Mutating a minibinder against a cupin domain protein

The target was a cupin domain protein from Bacillota.

Target sequence, possibly one domain of the protein: MIIGHKDDIEFVITQDPSVKGVAMKKIIGAEEGWDDYVMRIVKLEPNGNSFDHKHPWPHINYYIKGKGILTMEGEEFEVKEGGYTFVPAGKQHQWRNESDEVFEFICIVPKEGHQ

Starting binder: GLSDAQKADIYRTALQALTRQDRRLLRQIRRLERRGGRDPRIRRQIRRVERQRARVTRRQNVVNGLLRLYVPNQV

Here is the predicted structure of the unmutated complex.
């Protein structure tokens, strides 16, 4: 059994010229006995953006703090605390935080989507 | 040879260009759907553009896979 709190795990900043104000931390994956999936928490600072990209695996998301914008296949969707989204494999997507507060969400991907 | 940072920059630049091409194709599909998405002639045009877009998507997936070798901790 694994039990813990997200605040006991430190964020790792994503460093890339195309990304701004993004950090991520792994919560549960293969090391904890969940062999095929990884649960992460993602944080976007105010005015932050993730990669605008697509890949052959999906995202399962639940939004735990604040609000943001998910762009998927050229359409924008407001996402906020309590919301959930599923980004299918192969769909172009990006998250942005246009608010003045931190935006955080759970992100579950298959193991091939986490490195 | 090229450094890891130089390789990542090449792949990032290529991926940006492919993404622009993908967006243009998606917009073209959306315009065709608005003109008459139920018209068989327009449906054939949409399918042609969808095939072009599928080729671009495969290239985006390949280039993104190469970029990920040099840019850890991606969402």
């Amino acid at each position: 059994m694994i039990i813990g709190h997200k605040d006991d795990i430190e964020f790792v900043i994503t460093q890339d010229p195309s990304v701004k104000g993004v950090a991520m931390k792994k919560i549960i994956g293969a090391e904890e006995g969940w062999d095929d999936y990884v649960m992460r928490i993602v944080k976007l600072e105010p005015n932050g953006n993730s990669f605008d990209h697509k890949h052959p695996w999906p995202h399962i998301n639940y939004y735990i703090k604040g609000k943001g914008i998910l762009t998927m296949e050229g359409e924008e969707f407001e996402v906020k605390e309590g919301g959930y989204t599923f980004v299918p494999a192969g769909k172009q997507h990006q998250w942005r935080n246009e608010s003045d507060e931190v935006f955080e969400f759970i992100c579950i991907v298959p193991k091939e989507g986490h490195q | 040879g090229l450094s890891d940072a130089q390789k990542a920059d090449i792949y990032r630049t290529a991926l940006q260009a492919l993404t622009r091409q993908d967006r243009r194709l998606l917009r073209q599909i959306r315009r065709l759907e608005r003109r008459g998405g139920r018209d068989p002639r327009i449906r054939r045009q949409i399918r042609r553009v969808e095939r072009q877009r599928a080729r671009v998507t495969r290239r985006q997936n390949v280039v993104n896979g190469l970029l990920r070798l040099y840019v850890p901790n991606q969402v």

All structures and shifts in binding described here came from computation, not from measurement.

1. The first mutation was Leu15Tyr, in the binder's first helix, where the leucine had no steady contact with the target. Computed binding went up, and this variant became the current lead. The tyrosine lay against target Phe51 and His53 and hydrogen bonded to the backbone of Lys54, while binder Asn64 and Leu67 picked up contacts with the same patch. The longer, aromatic side chain probably bridged a gap that leucine had left open.

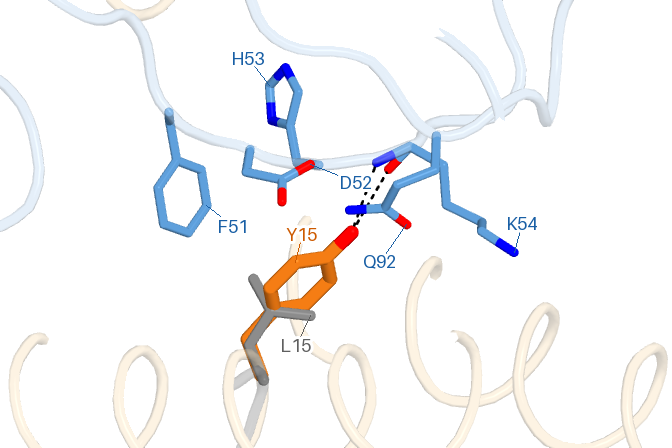
Leu15Tyr near target Phe51, His53 and Lys54, with the old side chain gray, the new one orange and target residues blue. Here and below, any dashes link polar atoms that lie close in one sampled model; some don't hold up in repeat predictions, and the text doesn't count them.

2. Next came Thr19Asn and Val75Leu. Binder Thr19 only grazed target Asp52 and Gln92, while Val75, at the tip of the binder's C-terminal tail, rested on target Val42 and Trp95. Computed binding held about level, so the current lead stayed. The asparagine hydrogen bonded to target Gln92 and the Asp52 backbone, and the leucine also reached target Met24 and Ser50. Hydrogen bonds lost at the target's C-terminus may have offset these gains.

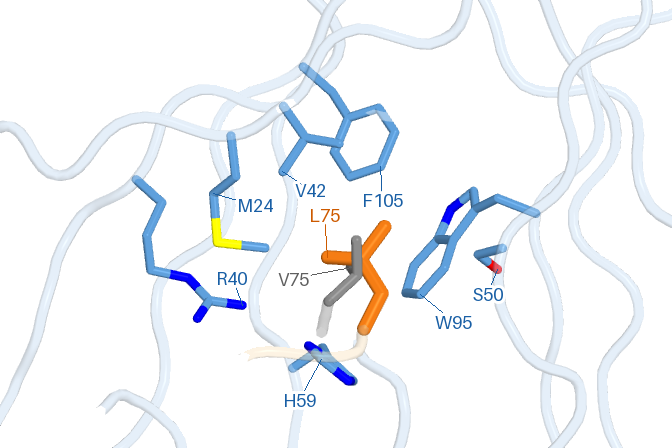
Val75Leu among target Met24, Val42, Ser50 and Trp95.

3. This variant combined Arg30His, Thr57Gln, Asn73Trp and Gln74Asn. In the binder's helices, Arg30 had engaged target Glu73 and Glu75, and Thr57 target Lys54. In its tail, Asn73 had touched target Val12, Thr14, Met24 and Gln115, and Gln74 target Gln115. Computed binding went down sharply, and the set was dropped. No reliable bound structure emerged, so the loss could not be traced to any one mutation.

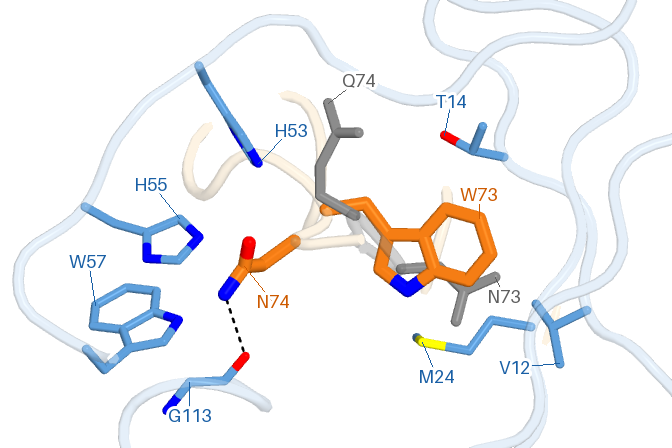
Asn73Trp and Gln74Asn with target Val12, Thr14, Met24 and His53.

4. Thr57Tyr, Gln60Tyr, Pro72Lys and Asn73Met went in together. Binder Thr57 and Gln60, on the second helix, both hydrogen bonded to target Lys54. The proline brushed target Thr14 and Gln115, and the asparagine bonded to the target's Val12 backbone. The result was a large fall in computed binding, and the current lead stood. The binder could not be placed with confidence. Crowding of the target lysine by the tyrosines was one possible cause.

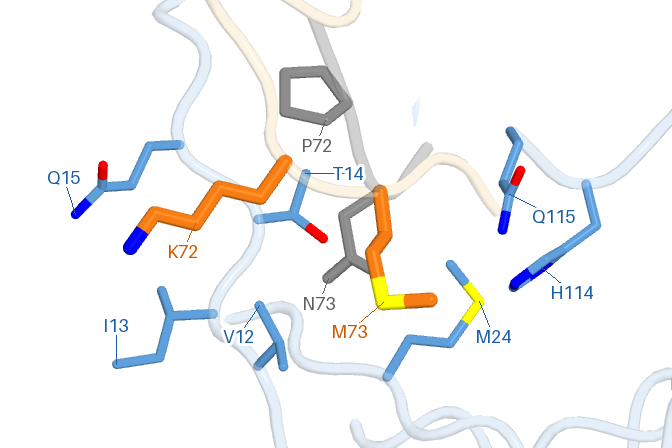
Asn73Met and Pro72Lys beside target Val12, Thr14, Met24 and Gln115.

5. Leu67Phe was tried alone, at a second-helix position where leucine leaned on target Phe51. Computed binding dropped steeply, and the variant was set aside. The model offered no trustworthy pose, so contacts could not explain why this modest swap between hydrophobic residues cost so much in this background.

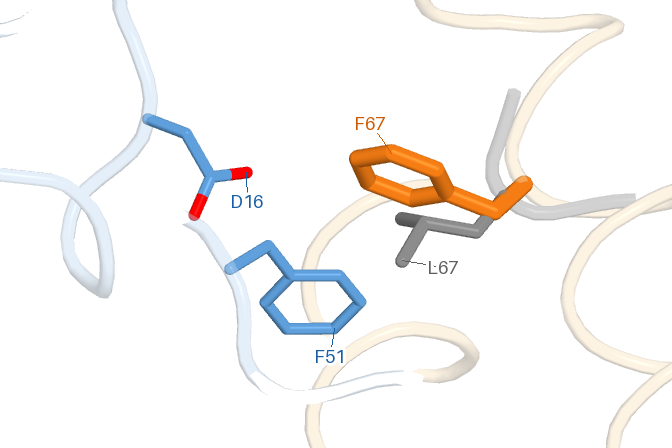
Leu67Phe laid onto the earlier design's pose, near target Asp16 and Phe51.

6. Asn61Phe and Asn64Phe replaced polar residues on the second helix. Binder Asn61 had skimmed target Lys54, His55 and Pro56, and binder Asn64 had hydrogen bonded to target His53 and the Lys54 backbone. Computed binding was essentially unchanged, as was the current lead. The ring at 61 covered target Lys54 through Pro56 and Gly90, and the ring at 64 met target Phe51, His53, His55 and Trp57. The added packing may have only repaid hydrogen bonds lost here and in the tail.

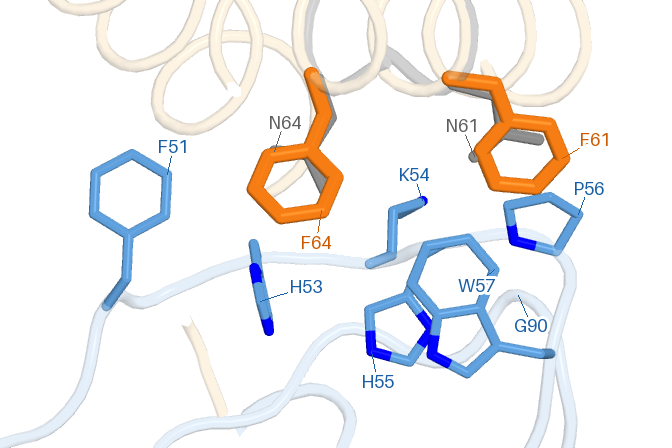
Asn64Phe and Asn61Phe with target Phe51, His53, His55, Pro56 and Trp57.

7. Thr19Leu, Thr57Trp, Asn64Leu and Gln74His were made at once. The old residues had, respectively, grazed target Asp52 and Gln92, bonded to Lys54, bonded to His53 and Lys54, and made a backbone hydrogen bond to Gln115. Computed binding went far down, and none was kept. All the new side chains found something to pack against, but binder Leu26 and Arg53 let go of target Glu73, and binder positions 57 and 60 stopped hydrogen bonding to target Lys54. Extra bulk apparently did not make up for that polar network.

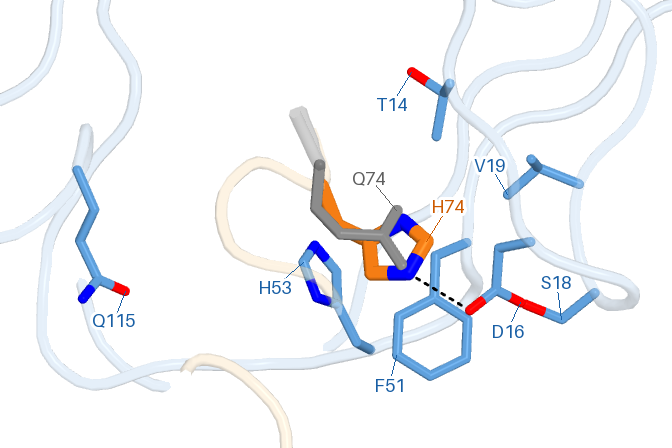
Gln74His near target Asp16, Phe51 and Gln115.

8. The next set was Arg30Lys, Gln60Glu, Arg68Met and Val71Asn. Binder Arg30 had contacted target Glu73 and Glu75, and Gln60 target Lys54 and Gln92. Binder Arg68 had spanned target Trp57, Gly113 and Gln115, while Val71 sat on target Asp16. Computed binding fell a long way, leaving the current lead in place. The new glutamate paired with target Lys54 but lost Gln92, the methionine kept only target Trp57, and binder Asn73 came off target Val12. These missing hydrogen bonds plausibly outweighed the new salt bridge.

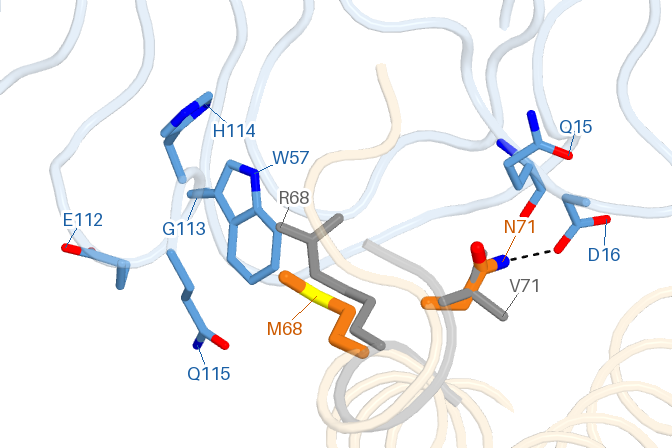
Arg68Met and Val71Asn with target Asp16, Trp57, Gly113 and Gln115.

9. Asn64Phe was now paired with Leu67Phe, replacing the asparagine that bonded to target His53 and Lys54 and the leucine that touched target Phe51. Computed binding rose, and both mutations entered the current lead. Binder Phe64 settled among target Phe51, His53, His55 and Trp57, and binder Phe67 lay on target Asp16 and Phe51. Binder Arg68 also gained hydrogen bonds to target Glu112 and Gln115. Since Leu67Phe alone had been so costly, it seemed to depend on Phe64, one helical turn away, perhaps because the rings seated the helix together.

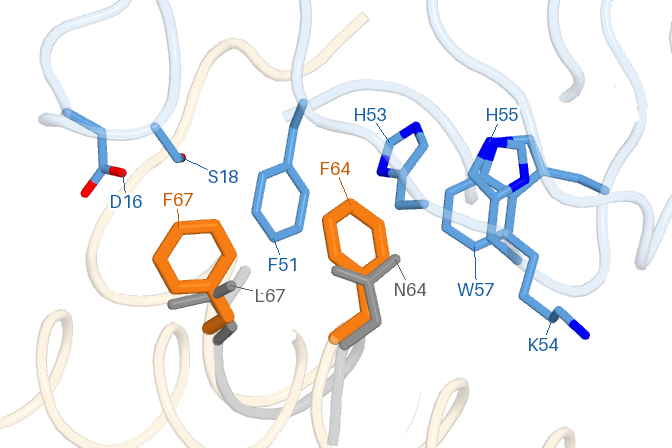
Asn64Phe and Leu67Phe with target Asp16, Phe51, His53, His55 and Trp57.

10. This variant carried Leu26Phe, Arg53Lys, Phe67Val and Arg68Met. Binder Leu26 had touched target Glu73, with which binder Arg53 formed a salt bridge. Binder Phe67 had covered target Asp16 and Phe51, and Arg68 had held target Trp57 and the target's C-terminal residues. Computed binding went down heavily, and the variant was discarded. With no dependable pose, the cause stayed open, although Arg68Met had also featured in the drop of variant 8.

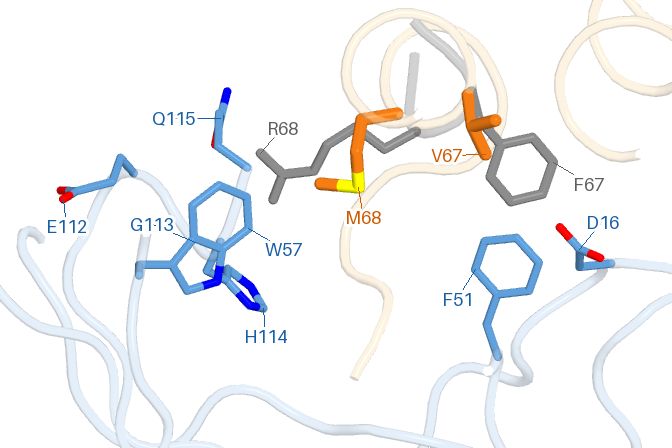
Arg68Met and Phe67Val near target Asp16, Phe51, Trp57 and Gln115.

11. Gln60Lys and Asn61Ser altered neighbors on the second helix. The glutamine had hydrogen bonded to target Lys54 and Gln92, and the asparagine had rested against target Pro56. A steep decline in computed binding followed, so neither was carried forward. The binding mode was uncertain, but a lysine placed beside target Lys54 could well have been repelled by it.

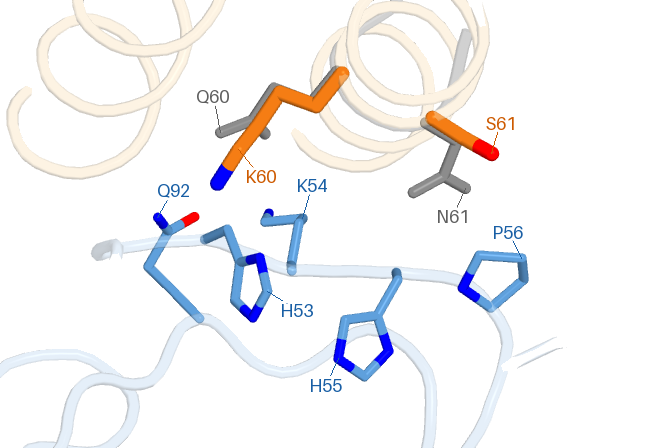
Gln60Lys and Asn61Ser laid onto the earlier design's pose, beside target Lys54, Pro56 and Gln92.

12. Asn61Phe came with Val62Ala, Tyr70Phe and Gln74Leu. Binder Asn61 had touched target Pro56, binder Val62 and Tyr70 had no steady partners, and Gln74 made only glancing contacts. Computed binding went up, and all four mutations joined the current lead. Binder Phe61 spread over target Lys54, His55, Pro56 and Gly90, the new leucine's backbone bonded to target Gln115, and positions 62 and 70 still lacked steady contacts. The ring at 61 was a plausible contributor, but no variant isolated it, and it had brought no net gain in variant 6.

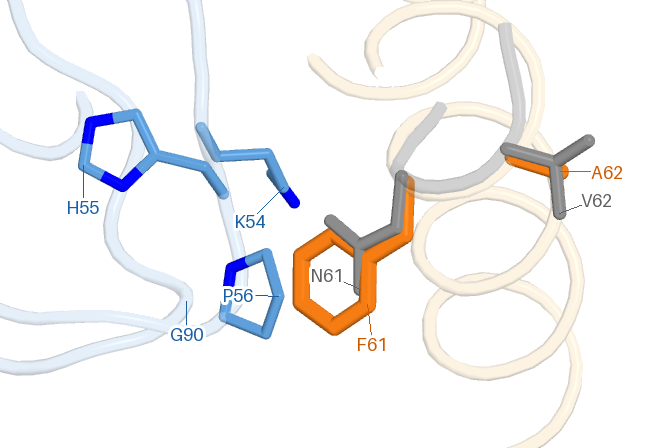
Asn61Phe and Val62Ala with target Lys54, His55, Pro56 and Gly90.

13. Tyr15Asn, Arg30Asn, Phe64Ala and Arg68Phe were tested together. Binder Tyr15 and Phe64 had shared target Phe51 and His53. The arginines had bonded to target backbone, Arg30 at Glu73 and Arg68 at Glu112 and Gly113. Computed binding plunged, and the current lead was retained. No convincing complex was predicted. Stripping the rings from the aromatic patch probably hurt, though their share could not be separated from that of the arginines.

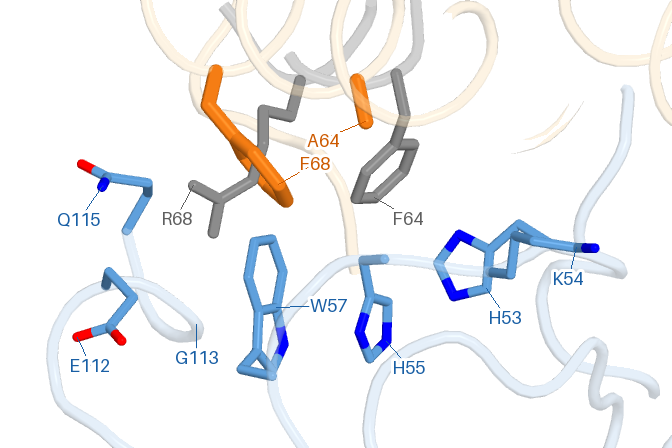
Arg68Phe and Phe64Ala near target His53, His55, Trp57 and Glu112.

14. Gln60Leu and Val75Phe changed the glutamine bonded to target Lys54 and Gln92 and the terminal valine seated on target Val42 and Trp95. Computed binding went down by a wide margin, and both were rejected. The leucine still touched target Lys54 but could not hydrogen bond. The phenylalanine met target Met24 and gave up the valine's contacts, including a backbone bond to target His53, suggesting that it was too big for that spot. Either loss could have been responsible.

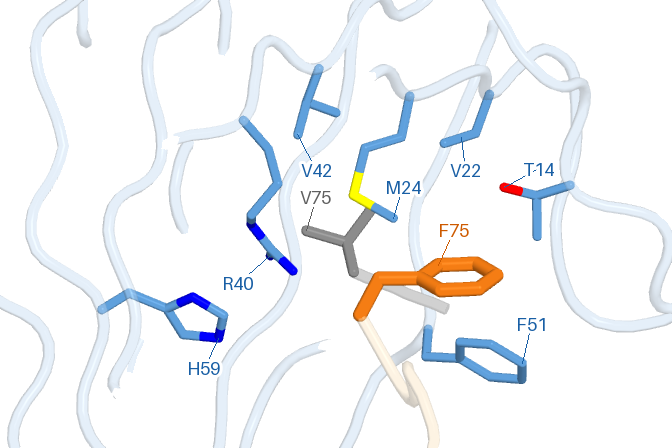
Val75Phe among target Met24, Arg40, Val42 and Phe51.

15. Tyr15His was combined with Thr57Ala. The tyrosine had lain on target Phe51 and His53, and both old residues had hydrogen bonded to target Lys54. Computed binding went down, so the current lead remained. Histidine preserved the ring packing but not the backbone bond, and alanine hardly reached the lysine. This pointed to the contacts with target Lys54 as valuable, without showing which mattered more.

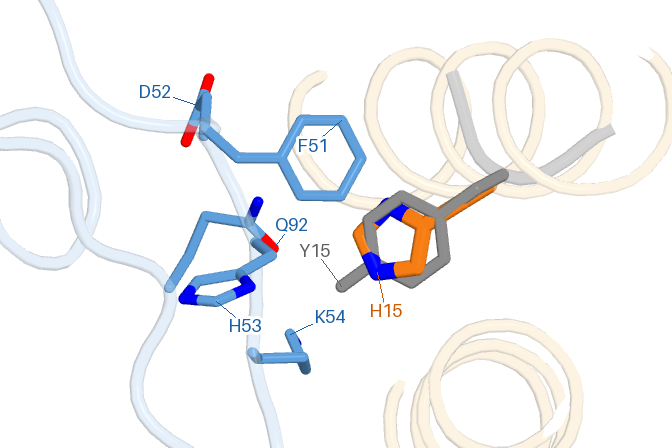
Tyr15His beside target Phe51, His53 and Lys54.

16. Gln16Asn and Val71Tyr came next. Binder Gln16 had lightly touched target Ser18 and Phe51, while binder Val71 sat on target Asp16 and bonded through its backbone to target Gln115. Computed binding sank markedly, and the pair was left out. The tyrosine stretched across target Gln15, Asp16 and Pro17, but binder Arg12, Phe67 and Asn73 lost contacts with target Ser18, Asp16 and Val12, respectively. The larger residue may have disturbed how its neighbors met this target loop.

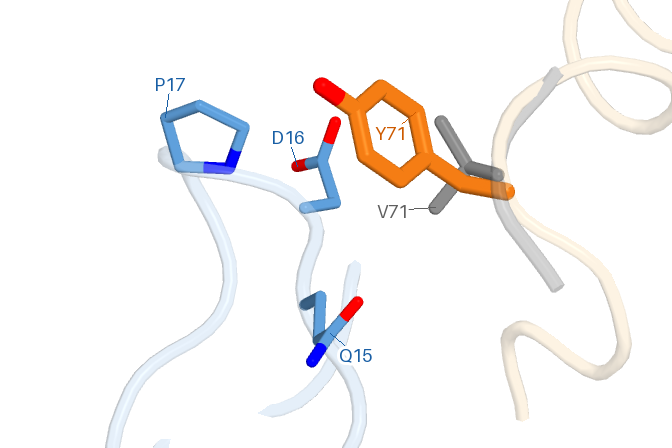
Val71Tyr with target Gln15, Asp16 and Pro17.

17. Tyr15Gln, Arg30Met, Phe67Leu and Asn73Trp were introduced as a group. Binder Tyr15 and Phe67 had both contacted target Phe51, and binder Arg30 and Asn73 had bonded to the target backbone at Glu73 and Val12. There was a large drop in computed binding, and the current lead was kept. No pose was reliable enough to interpret. Every variant that replaced binder Arg30 or Asn73 had fared badly, though always alongside other mutations.

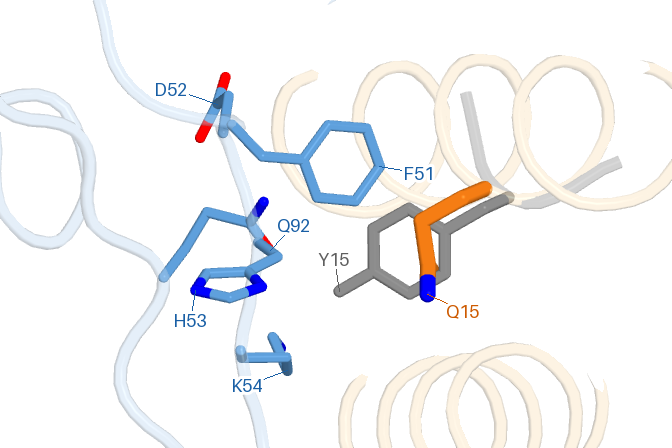
Tyr15Gln laid onto the earlier design's pose, near target Phe51, His53 and Lys54.

18. Arg12His was paired with Val75Leu. The first-helix arginine had formed a salt bridge with target Asp16 and lain along Pro17 and Ser18, and the valine had touched target Val42 and Trp95. Computed binding declined, and neither mutation was adopted. Histidine hydrogen bonded to target Asp16 without the salt bridge, while leucine kept the valine's partners and added target Met24. As Val75Leu had been part of the neutral variant 2, the lost charge pair seemed the likelier cause.

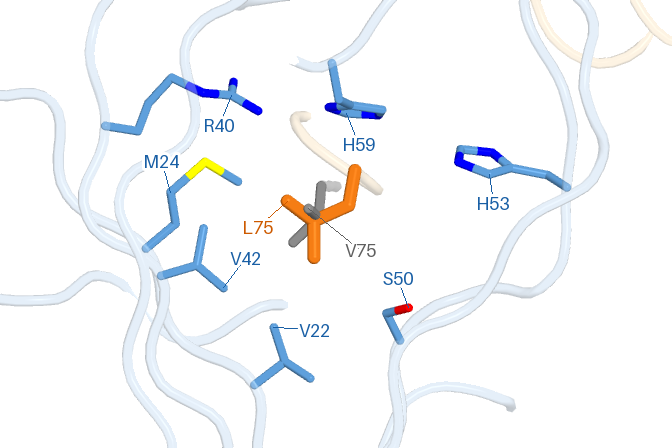
Val75Leu near target Met24, Val42, His53 and His59.

19. Val71Met alone lengthened the tail residue that rested on target Asp16. Computed binding went down, and the valine stayed. Methionine also reached target Gln15, but its backbone bond to target Gln115 was gone, and binder Arg12, Phe67 and Arg68 lost contacts with target Ser18, Asp16 and Gly113. As with tyrosine here, a bigger side chain appeared to gain contact at its neighbors' expense.

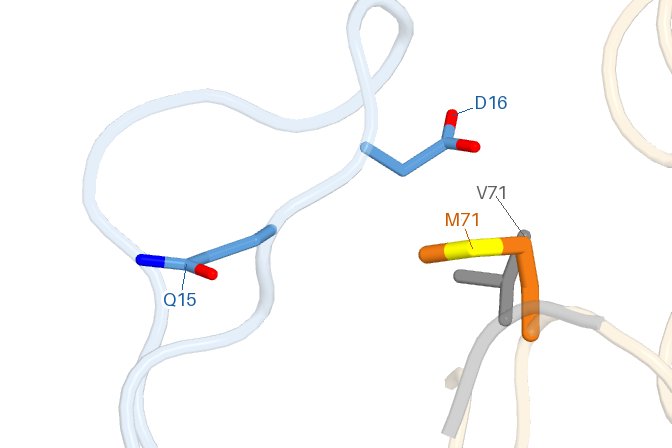
Val71Met beside target Gln15 and Asp16.

The best design overall was variant 12, whose computed binding was far above that of the start and whose interface was predicted with confidence. It carried Leu15Tyr, Asn61Phe, Val62Ala, Asn64Phe, Leu67Phe, Tyr70Phe and Gln74Leu.

Final binder: GLSDAQKADIYRTAYQALTRQDRRLLRQIRRLERRGGRDPRIRRQIRRVERQRARVTRRQFAVFGLFRLFVPNLV

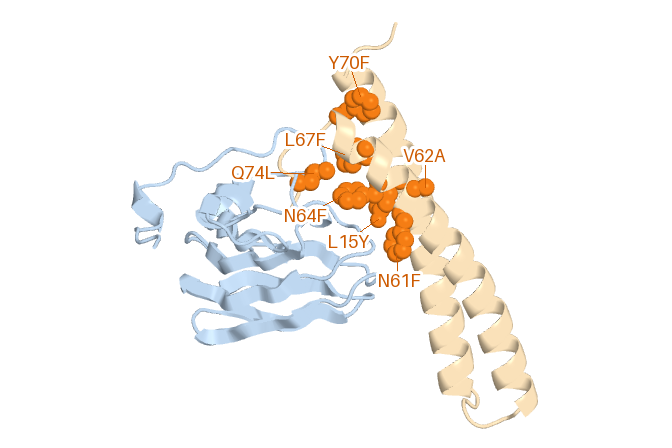
The whole final complex, with the target pale blue, the binder pale orange and side chains that differ from the start as orange spheres.

For this target, the predictions favored aromatic side chains over its stretch from Phe51 to Trp57. On the binder, that meant tyrosine at 15, the only gain traced to a single mutation, phenylalanines at 64 and 67 as a pair, and possibly phenylalanine at 61. Around those rings they favored keeping polar partners, mostly on evidence from combined mutations: binder Thr57 and Gln60 for target Lys54, Arg12 for target Asp16, Arg30 and Arg53 for target Glu73, and Arg68 for the target's C-terminus. In the binder's tail they favored asparagine at 73, a compact valine at 71, and valine or perhaps leucine at 75. They argued against Phe67 without Phe64, larger residues at 71, a ring at 75, a positive charge at 60, and trading the hydrogen bonds of positions 57 and 60 for hydrophobic bulk.